# Side-chain swaps in a minibinder against a LAGLIDADG homing endonuclease domain

A helix-borne tryptophan is the landmark of this site on a bacterial LAGLIDADG domain-containing homing endonuclease protein. Around it lie lysines, nonpolar side chains and a neighbouring patch of strands. Every structure and binding outcome described here is a computational prediction, not a measurement.

Target sequence: MLLRGYKFTVGMCLADSEKIRIVAKLTDDIGDVLPYLNATFRGCVYNHNEQVLTLKKDGRQITFRPKEIAITKLENENKARKILDWLKNLINKTYDNRENIKPKLDSWLILTPLSLSGSLPGEGL

Starting binder sequence: EDEELYEFRKKLIRSVIKDSADEIIKSNGGNREEIKEFIQDMADFYPEFPDEFKEILEEILKNH

The predicted pose of the binder on its target:
């Protein structure tokens, strides 16, 4: 199990005072899983130089860093915990199955060169 | 899109949905409405798998 736990703090969304933003500090470094995690989402933006994976959906943004996950536009802390818990499950399962992905990830990168770049926004977010 | 990647993502997401829903069910806040809301929230991040979310939601609600 790569990621064992997290602890988050709550802030206010600047664009919507009725929503919250959270920053979860991770108990473990997830940097090595980020390329594989990028392959599990469609429309992610991955910056491999900074080790930042960004997912945007319907105004909500999730940002993954080696020791941090940030989520915006959350309704409340209970929703934050549920989303973080399923992201933790996703991260761990992606990590556990990375050997099944690694050969395909290398092939996918060769066949779709734009999928590597977090600096070239072109795939539908 | 690579069909092997698509099938791998589908299998992975099914597994994650089931494990996450089981955690919600086991918590003292787990009920049918919470499970539906959770599945709908996950589906927003994976619009390419609408049938998987429907199937898993039905399976979970049938057993609970």
């Amino acid at each position: 199990m790569l990621l064992r736990g997290y602890k988050f703090t709550v802030g206010m969304c600047l664009a919507d005072s009725e929503k919250i933003r959270i920053v979860a500090k991770l108990t473990d470094d997830i940097g090595d899983v980020l390329p594989y995690l990028n392959a599990t989402f469609r429309g992610c933006v991955y910056n491999h130089n900074e080790q930042v994976l960004t997912l945007k959906k319907d105004g909500r943004q999730i940002t993954f860093r080696p020791k941090e996950i940030a989520i915006t536009k959350l309704e409340n802390e209970n929703k934050a915990r549920k989303i973080l818990d399923w992201l933790k499950n996703l991260i761990n399962k992606t990590y556990d199955n990375r050997e099944n992905i690694k050969p395909k990830l290398d092939s996918w990168l060769i066949l779709t060169p734009l999928s590597l770049s977090g600096s070239l926004p072109g795939e539908g977010l | 899109e690579d069909e092997e990647l698509y099938e791998f993502r589908k299998k992975l997401i099914r597994s994650v949905i089931k494990d996450s829903a089981d955690e919600i069910i086991k918590s003292n806040g787990g009920n049918r409405e919470e499970i539906k809301e959770f599945i709908q929230d996950m589906a927003d991040f994976y619009p390419e798998f609408p049938d998987e979310f429907k199937e898993i939601l039905e399976e979970i609600l049938k057993n609970h």

The 64-residue binder meets the target mainly through helices 1 and 2. Swaps always refer to the binder. Each variant is built on and compared with the template, the best design so far, which stays unchanged unless stated.

## 1. Met42Leu

Met42Leu, in helix 2, is predicted to be damaging. Both side chains pack against target Trp86, so the contacts alone do not explain the loss.

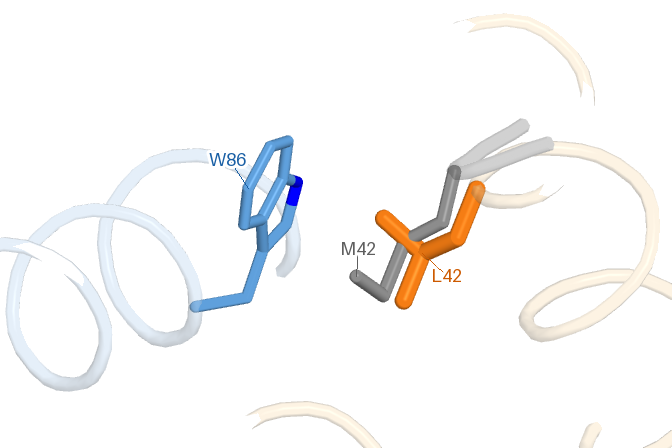
Met42Leu beside target Trp86, with the old side chain gray, the new one orange and target residues blue. The close-ups each come from a single predicted structure, whose polar contacts are dashed; a bond that most other predictions lack is treated as absent in the text.

## 2. Glu23His

With Glu23His in helix 1, the binder is less likely to bind, by the model. Glutamate hydrogen-bonds to target Asn89, despite lying near the like charge of target Asp85. Histidine holds no stable contact, suggesting that the bond outweighs the repulsion.

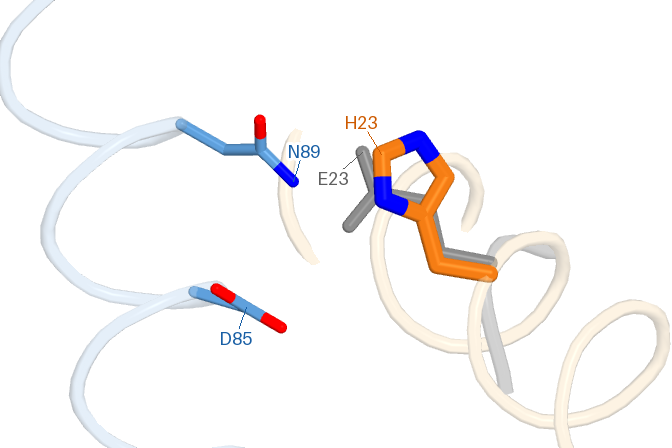
Glu23His with target Asp85 and Asn89.

## 3. Glu23Met

Glu23Met is also predicted to be damaging. Methionine only grazes target Asn89, and a new contact between binder Phe38 and target Lys82 does not compensate. Both replacements forfeit the hydrogen bond, the probable shared cause.

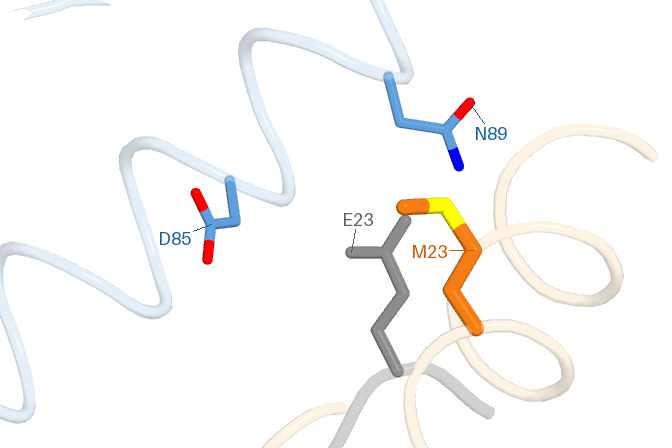
Glu23Met with target Asp85 and Asn89.

## 4. Phe8Ser, Arg9Tyr and Met42Trp

Combining Phe8Ser and Arg9Tyr in helix 1 with Met42Trp is predicted to be severely damaging. In the template, Phe8 rests on target Asn97, Asn100 and Ile101, Arg9 hydrogen-bonds to the backbone of target Thr40, and Met42 meets target Trp86. The variant cannot be placed reliably, and no single swap can be blamed.

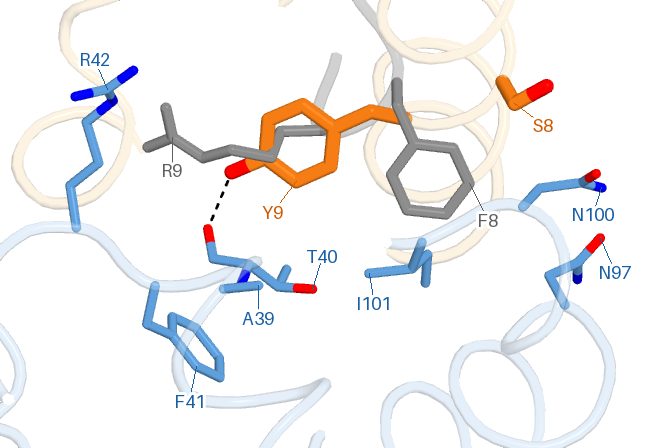
Arg9Tyr and Phe8Ser near target Thr40, Arg42, Asn97, Asn100 and Ile101.

## 5. Phe8Val

Phe8Val alone lowers the modelled likelihood of binding. Valine keeps target Asn100 and Ile101 but no longer reaches Asn97, and binder Glu4 loses its salt bridge to target Lys104. The broad ring appears to cover this surface better.

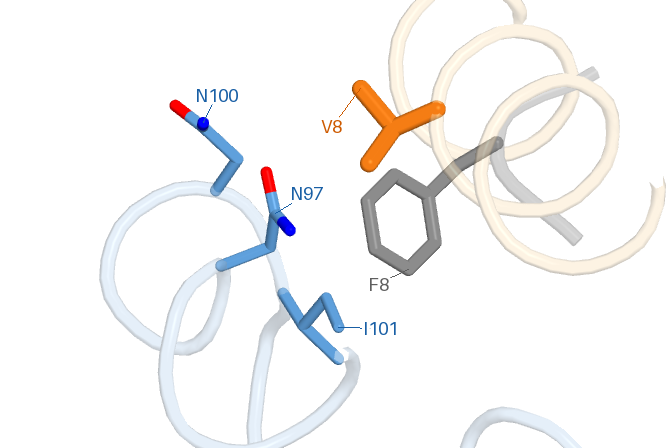
Phe8Val with target Asn97, Asn100 and Ile101.

## 6. Phe38Met

Phe38Met, in helix 2, is predicted to be advantageous and enters the template. Methionine merely brushes target Trp86, where phenylalanine packed against it. Binder Tyr46 also leaves Trp86 and gains a hydrogen bond to the backbone of target Thr40. The benefit may come from this rearrangement.

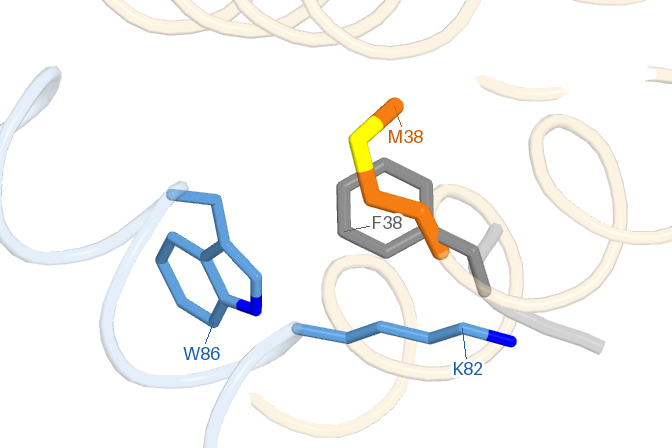
Phe38Met with target Lys82 and Trp86.

## 7. Glu1Asp, Arg9Asp and Asp41Pro

With Glu1Asp at the N-terminus, Arg9Asp, and Asp41Pro in helix 2, the model finds binding far less likely. The original residues supply, respectively, a salt bridge to target Arg42, a hydrogen bond to the backbone of target Ala39, and a salt bridge to target Lys79. No dependable binding arrangement remains. Charge reversal and a helix-disrupting proline are both plausible causes.

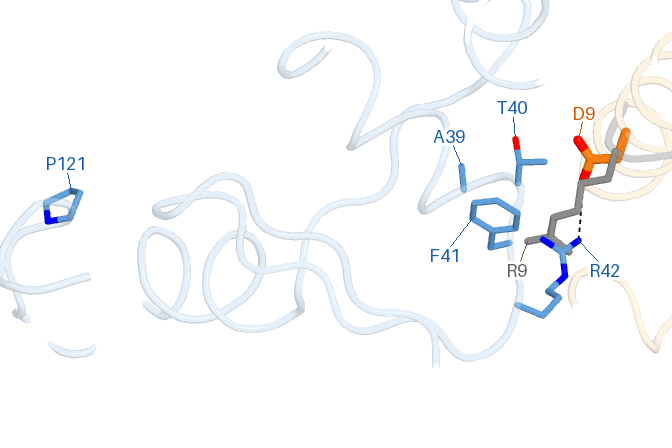
Arg9Asp near target Ala39, Thr40, Phe41 and Arg42.

## 8. Leu5Ala and Val16Ala

Leu5Ala with Val16Ala, both in helix 1, is predicted to be damaging. Position 5 loses its faint contact with target Ala39 and Lys104. Ala16 retains target Asn89 and Leu90 but falls short of Lys93, which valine reached. Reduced nonpolar packing at either position could be responsible.

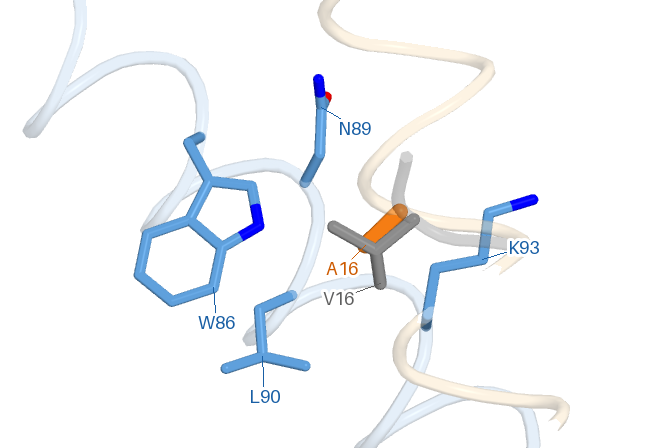
Val16Ala with target Trp86, Asn89, Leu90 and Lys93.

## 9. Asp44Met

Asp44Met, in helix 2, is predicted to be tolerated, without displacing the template. Packing shifts from target Lys57 to Asp58, apparently an even exchange.

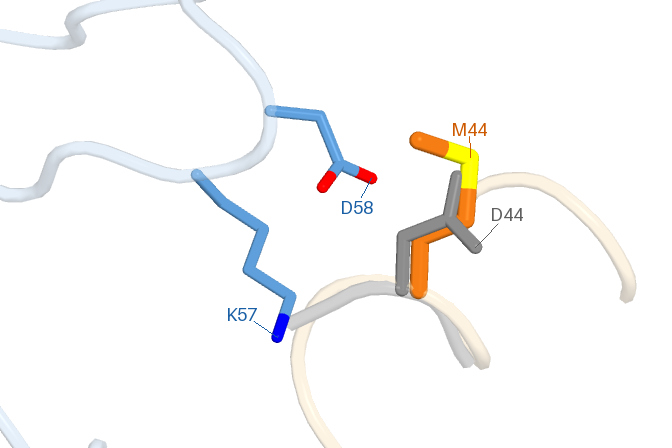
Asp44Met with target Lys57 and Asp58.

## 10. Leu5Ile, Phe8Leu and Leu12Phe

The helix 1 swaps Leu5Ile, Phe8Leu and Leu12Phe together make binding less likely, by the model. Phe12 adds target Thr94 to leucine's partners, Thr40, Leu90 and Lys93, but neither Ile5 nor Leu8 keeps a lasting contact. Losing the ring at position 8 may matter, as with Phe8Val, though it is not isolated here.

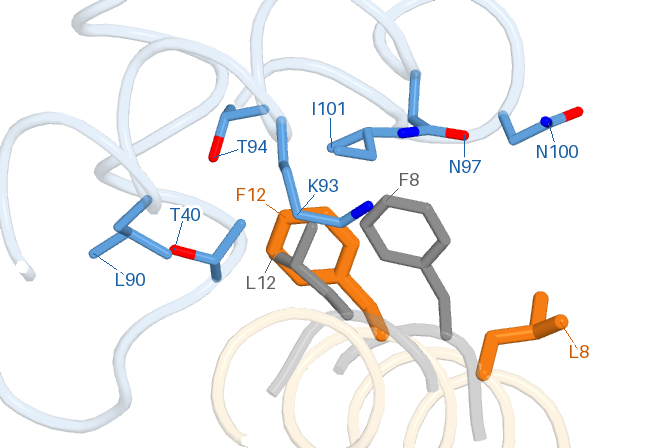
Leu12Phe and Phe8Leu with target Thr40, Leu90, Lys93, Thr94, Asn97, Asn100 and Ile101.

## 11. Met42Ile and Phe45Tyr

Met42Ile with Phe45Tyr, both in helix 2, is predicted to be advantageous, and the pair is carried forward. Ile42 still lies against target Trp86. Tyr45 preserves packing on target Leu55, Lys57, Ile62 and Trp86 and adds Phe41, while binder Tyr46 gains packing on target Thr40. Fuller coverage of this largely nonpolar patch may explain the gain, which cannot be assigned to either swap.

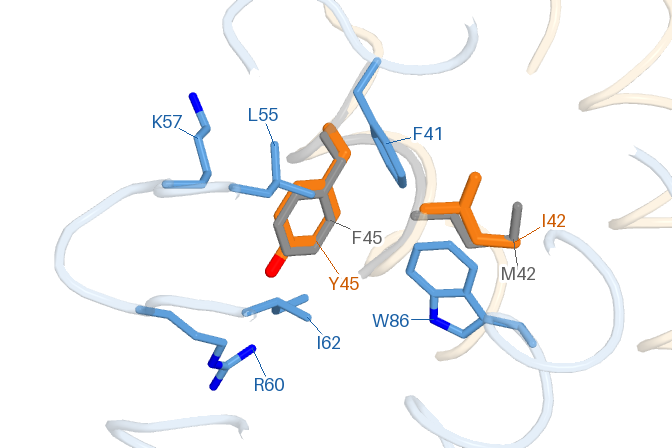
Phe45Tyr and Met42Ile with target Phe41, Leu55, Lys57, Arg60, Ile62 and Trp86.

## 12. Lys11Arg

Lys11Arg, in helix 1, leaves predicted binding about the same and is not adopted. The positive charge is conserved, and neither side chain consistently touches the target.

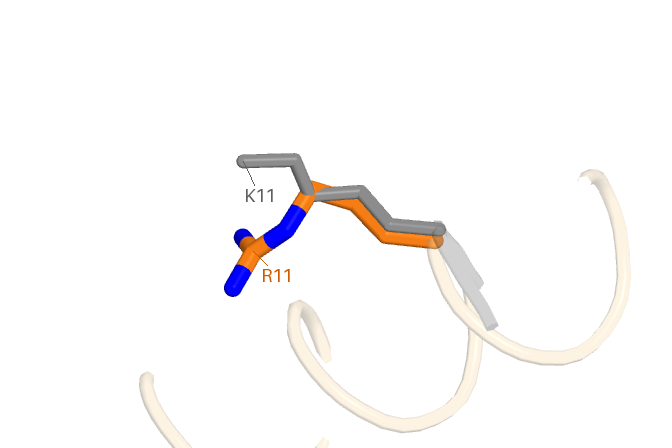
Lys11Arg, with no target residue close enough to draw.

## 13. Asp44Met

On the updated template, Asp44Met is again predicted to be tolerated and is not retained. Aspartate skims target Lys57, and methionine skims both Lys57 and Asp58, consistent with a peripheral position.

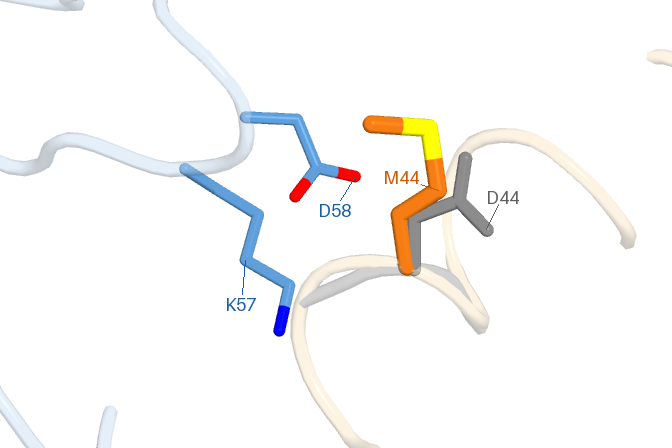
Asp44Met beside target Lys57 and Asp58.

## 14. Met38Leu

The model finds binding about as likely with Met38Leu, so methionine stays. Leucine packs more fully on target Trp86, and binder Glu1 gains a salt bridge to target Arg42. Added contacts evidently need not improve the prediction.

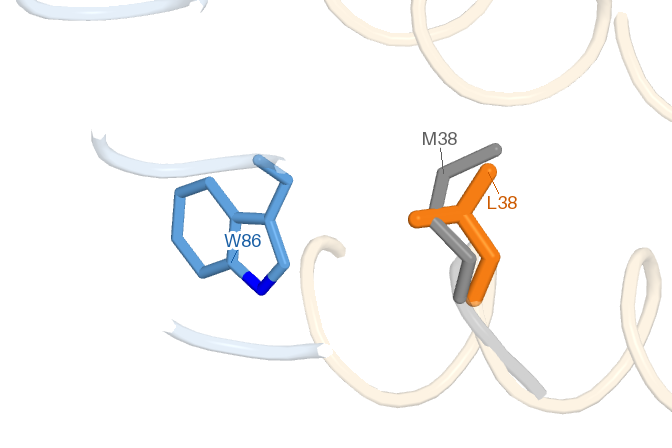
Met38Leu with target Trp86.

## 15. Leu5Met, Asp44Met and Tyr46Phe

Leu5Met, Asp44Met and Tyr46Phe, the last in the loop after helix 2, are jointly predicted to be advantageous and join the template. Position 5 moves from target Trp108 onto Ala39 and Ile101, nonpolar partners suited to methionine. Met44 lightly touches target Lys57, Asp58 and Arg60.

Phe46 keeps its packing on target Thr40 and Phe41 but loses the hydrogen bond to the Thr40 backbone, which binder Arg9 now engages instead of target Ala39. Since Asp44Met alone was neutral, positions 5 and 46 are the likelier contributors, although neither is isolated.

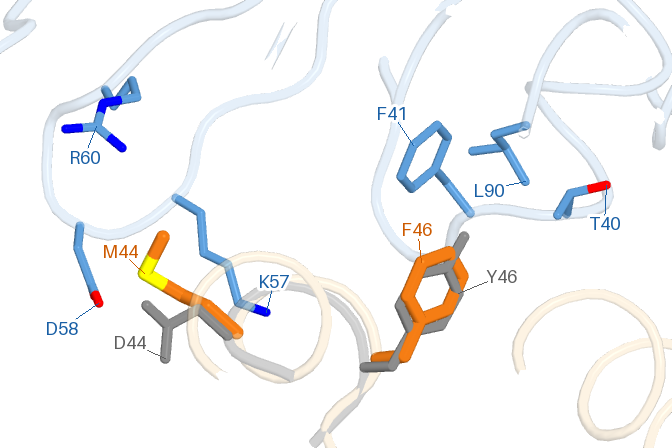
Tyr46Phe and Asp44Met with target Thr40, Phe41, Lys57, Asp58, Arg60 and Leu90.

## 16. Leu12Thr and Ser15Glu

Pairing Leu12Thr with Ser15Glu in helix 1 is predicted to be strongly damaging. Leucine packs against target Lys93 and Thr94, whereas threonine only grazes these and Leu90. Glu15 still touches target Lys93 but loses serine's hydrogen bond and forms no salt bridge, despite its opposite charge.

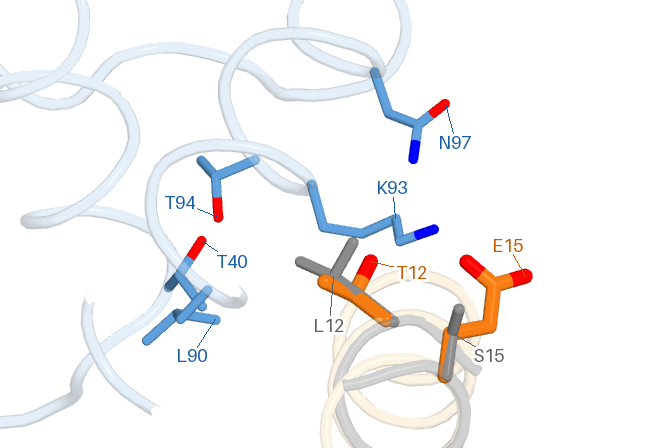
Leu12Thr and Ser15Glu with target Thr40, Leu90, Lys93, Thr94 and Asn97.

## 17. Val16Ala and Ile24Leu

A binder carrying Val16Ala and Ile24Leu in helix 1 is less likely to bind, by the model. Position 24 has no persistent target contact in either form. Ala16 again loses target Lys93, as does the packing of binder Asp19. The recurrence points toward position 16, although Val16Ala is never tested alone.

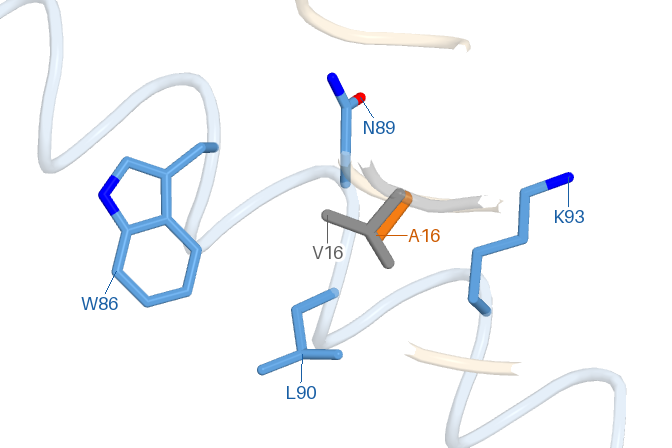
Val16Ala beside target Trp86, Asn89, Leu90 and Lys93.

## 18. Leu12Thr

By itself, Leu12Thr is predicted to be damaging. The shorter, more polar threonine makes only glancing contact with target Leu90, Lys93 and Thr94, and binder Asp19 stops packing on Lys93. The loss is smaller than in variant 16, implying that Ser15Glu added harm there.

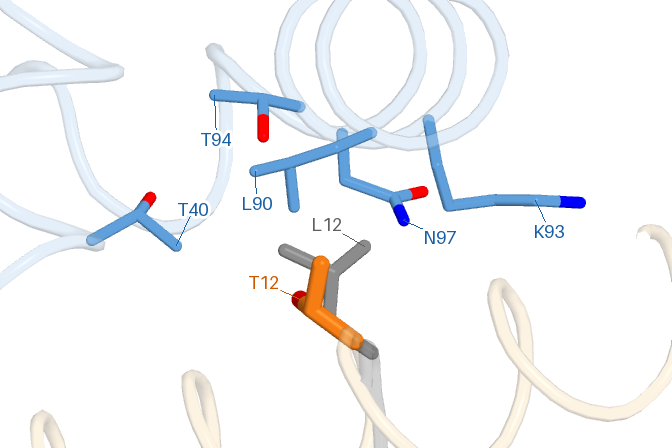
Leu12Thr with target Thr40, Leu90, Lys93, Thr94 and Asn97.

## The final design

The best design is variant 15, which carries Leu5Met, Phe38Met, Met42Ile, Asp44Met, Phe45Tyr and Tyr46Phe. By the model, it is far more likely to bind than the starting design, and its interface is predicted with confidence.

Final binder sequence: EDEEMYEFRKKLIRSVIKDSADEIIKSNGGNREEIKEMIQDIAMYFPEFPDEFKEILEEILKNH

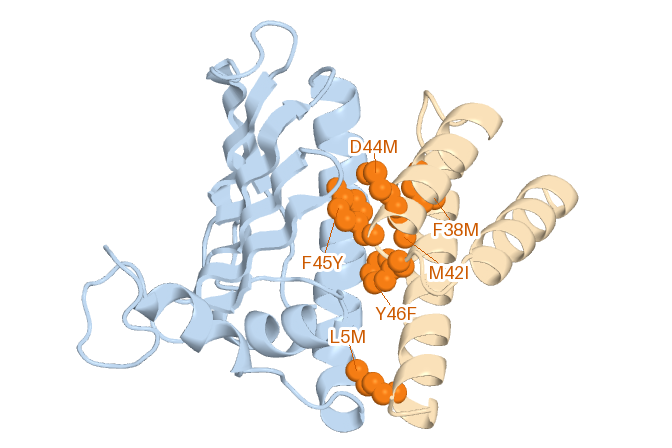
The final complex, with the target pale blue, the binder pale orange and side chains that differ from the start as orange spheres.

## What the predictions favor

Along helix 1, the predictions favor substantial nonpolar side chains: phenylalanine at position 8 over target Asn97, Asn100 and Ile101, leucine at 12 and probably valine at 16 against target Lys93. Polar partners accompany them, with Ser15 and Asp19 engaging target Lys93, Glu23 bonding to target Asn89, and Arg9 to the target Thr40 backbone.

Around target Trp86 and Phe41, the favored set is binder Ile42, Tyr45 and Phe46, with Met5 nearby on target Ala39 and Ile101; these were selected only in combinations. Position 38 accepts methionine or leucine. Acidic binder residues 34, 37 and 41 complement target Lys82 and Lys79, while positions 11 and 44 tolerate the swaps tried.

The predictions argue against shrinking positions 8, 12 or 16, giving up the hydrogen bonds at 15 or 23, and placing leucine at 42. Replacing Arg9 or putting proline in helix 2 also looks risky, though both were tried only alongside other swaps.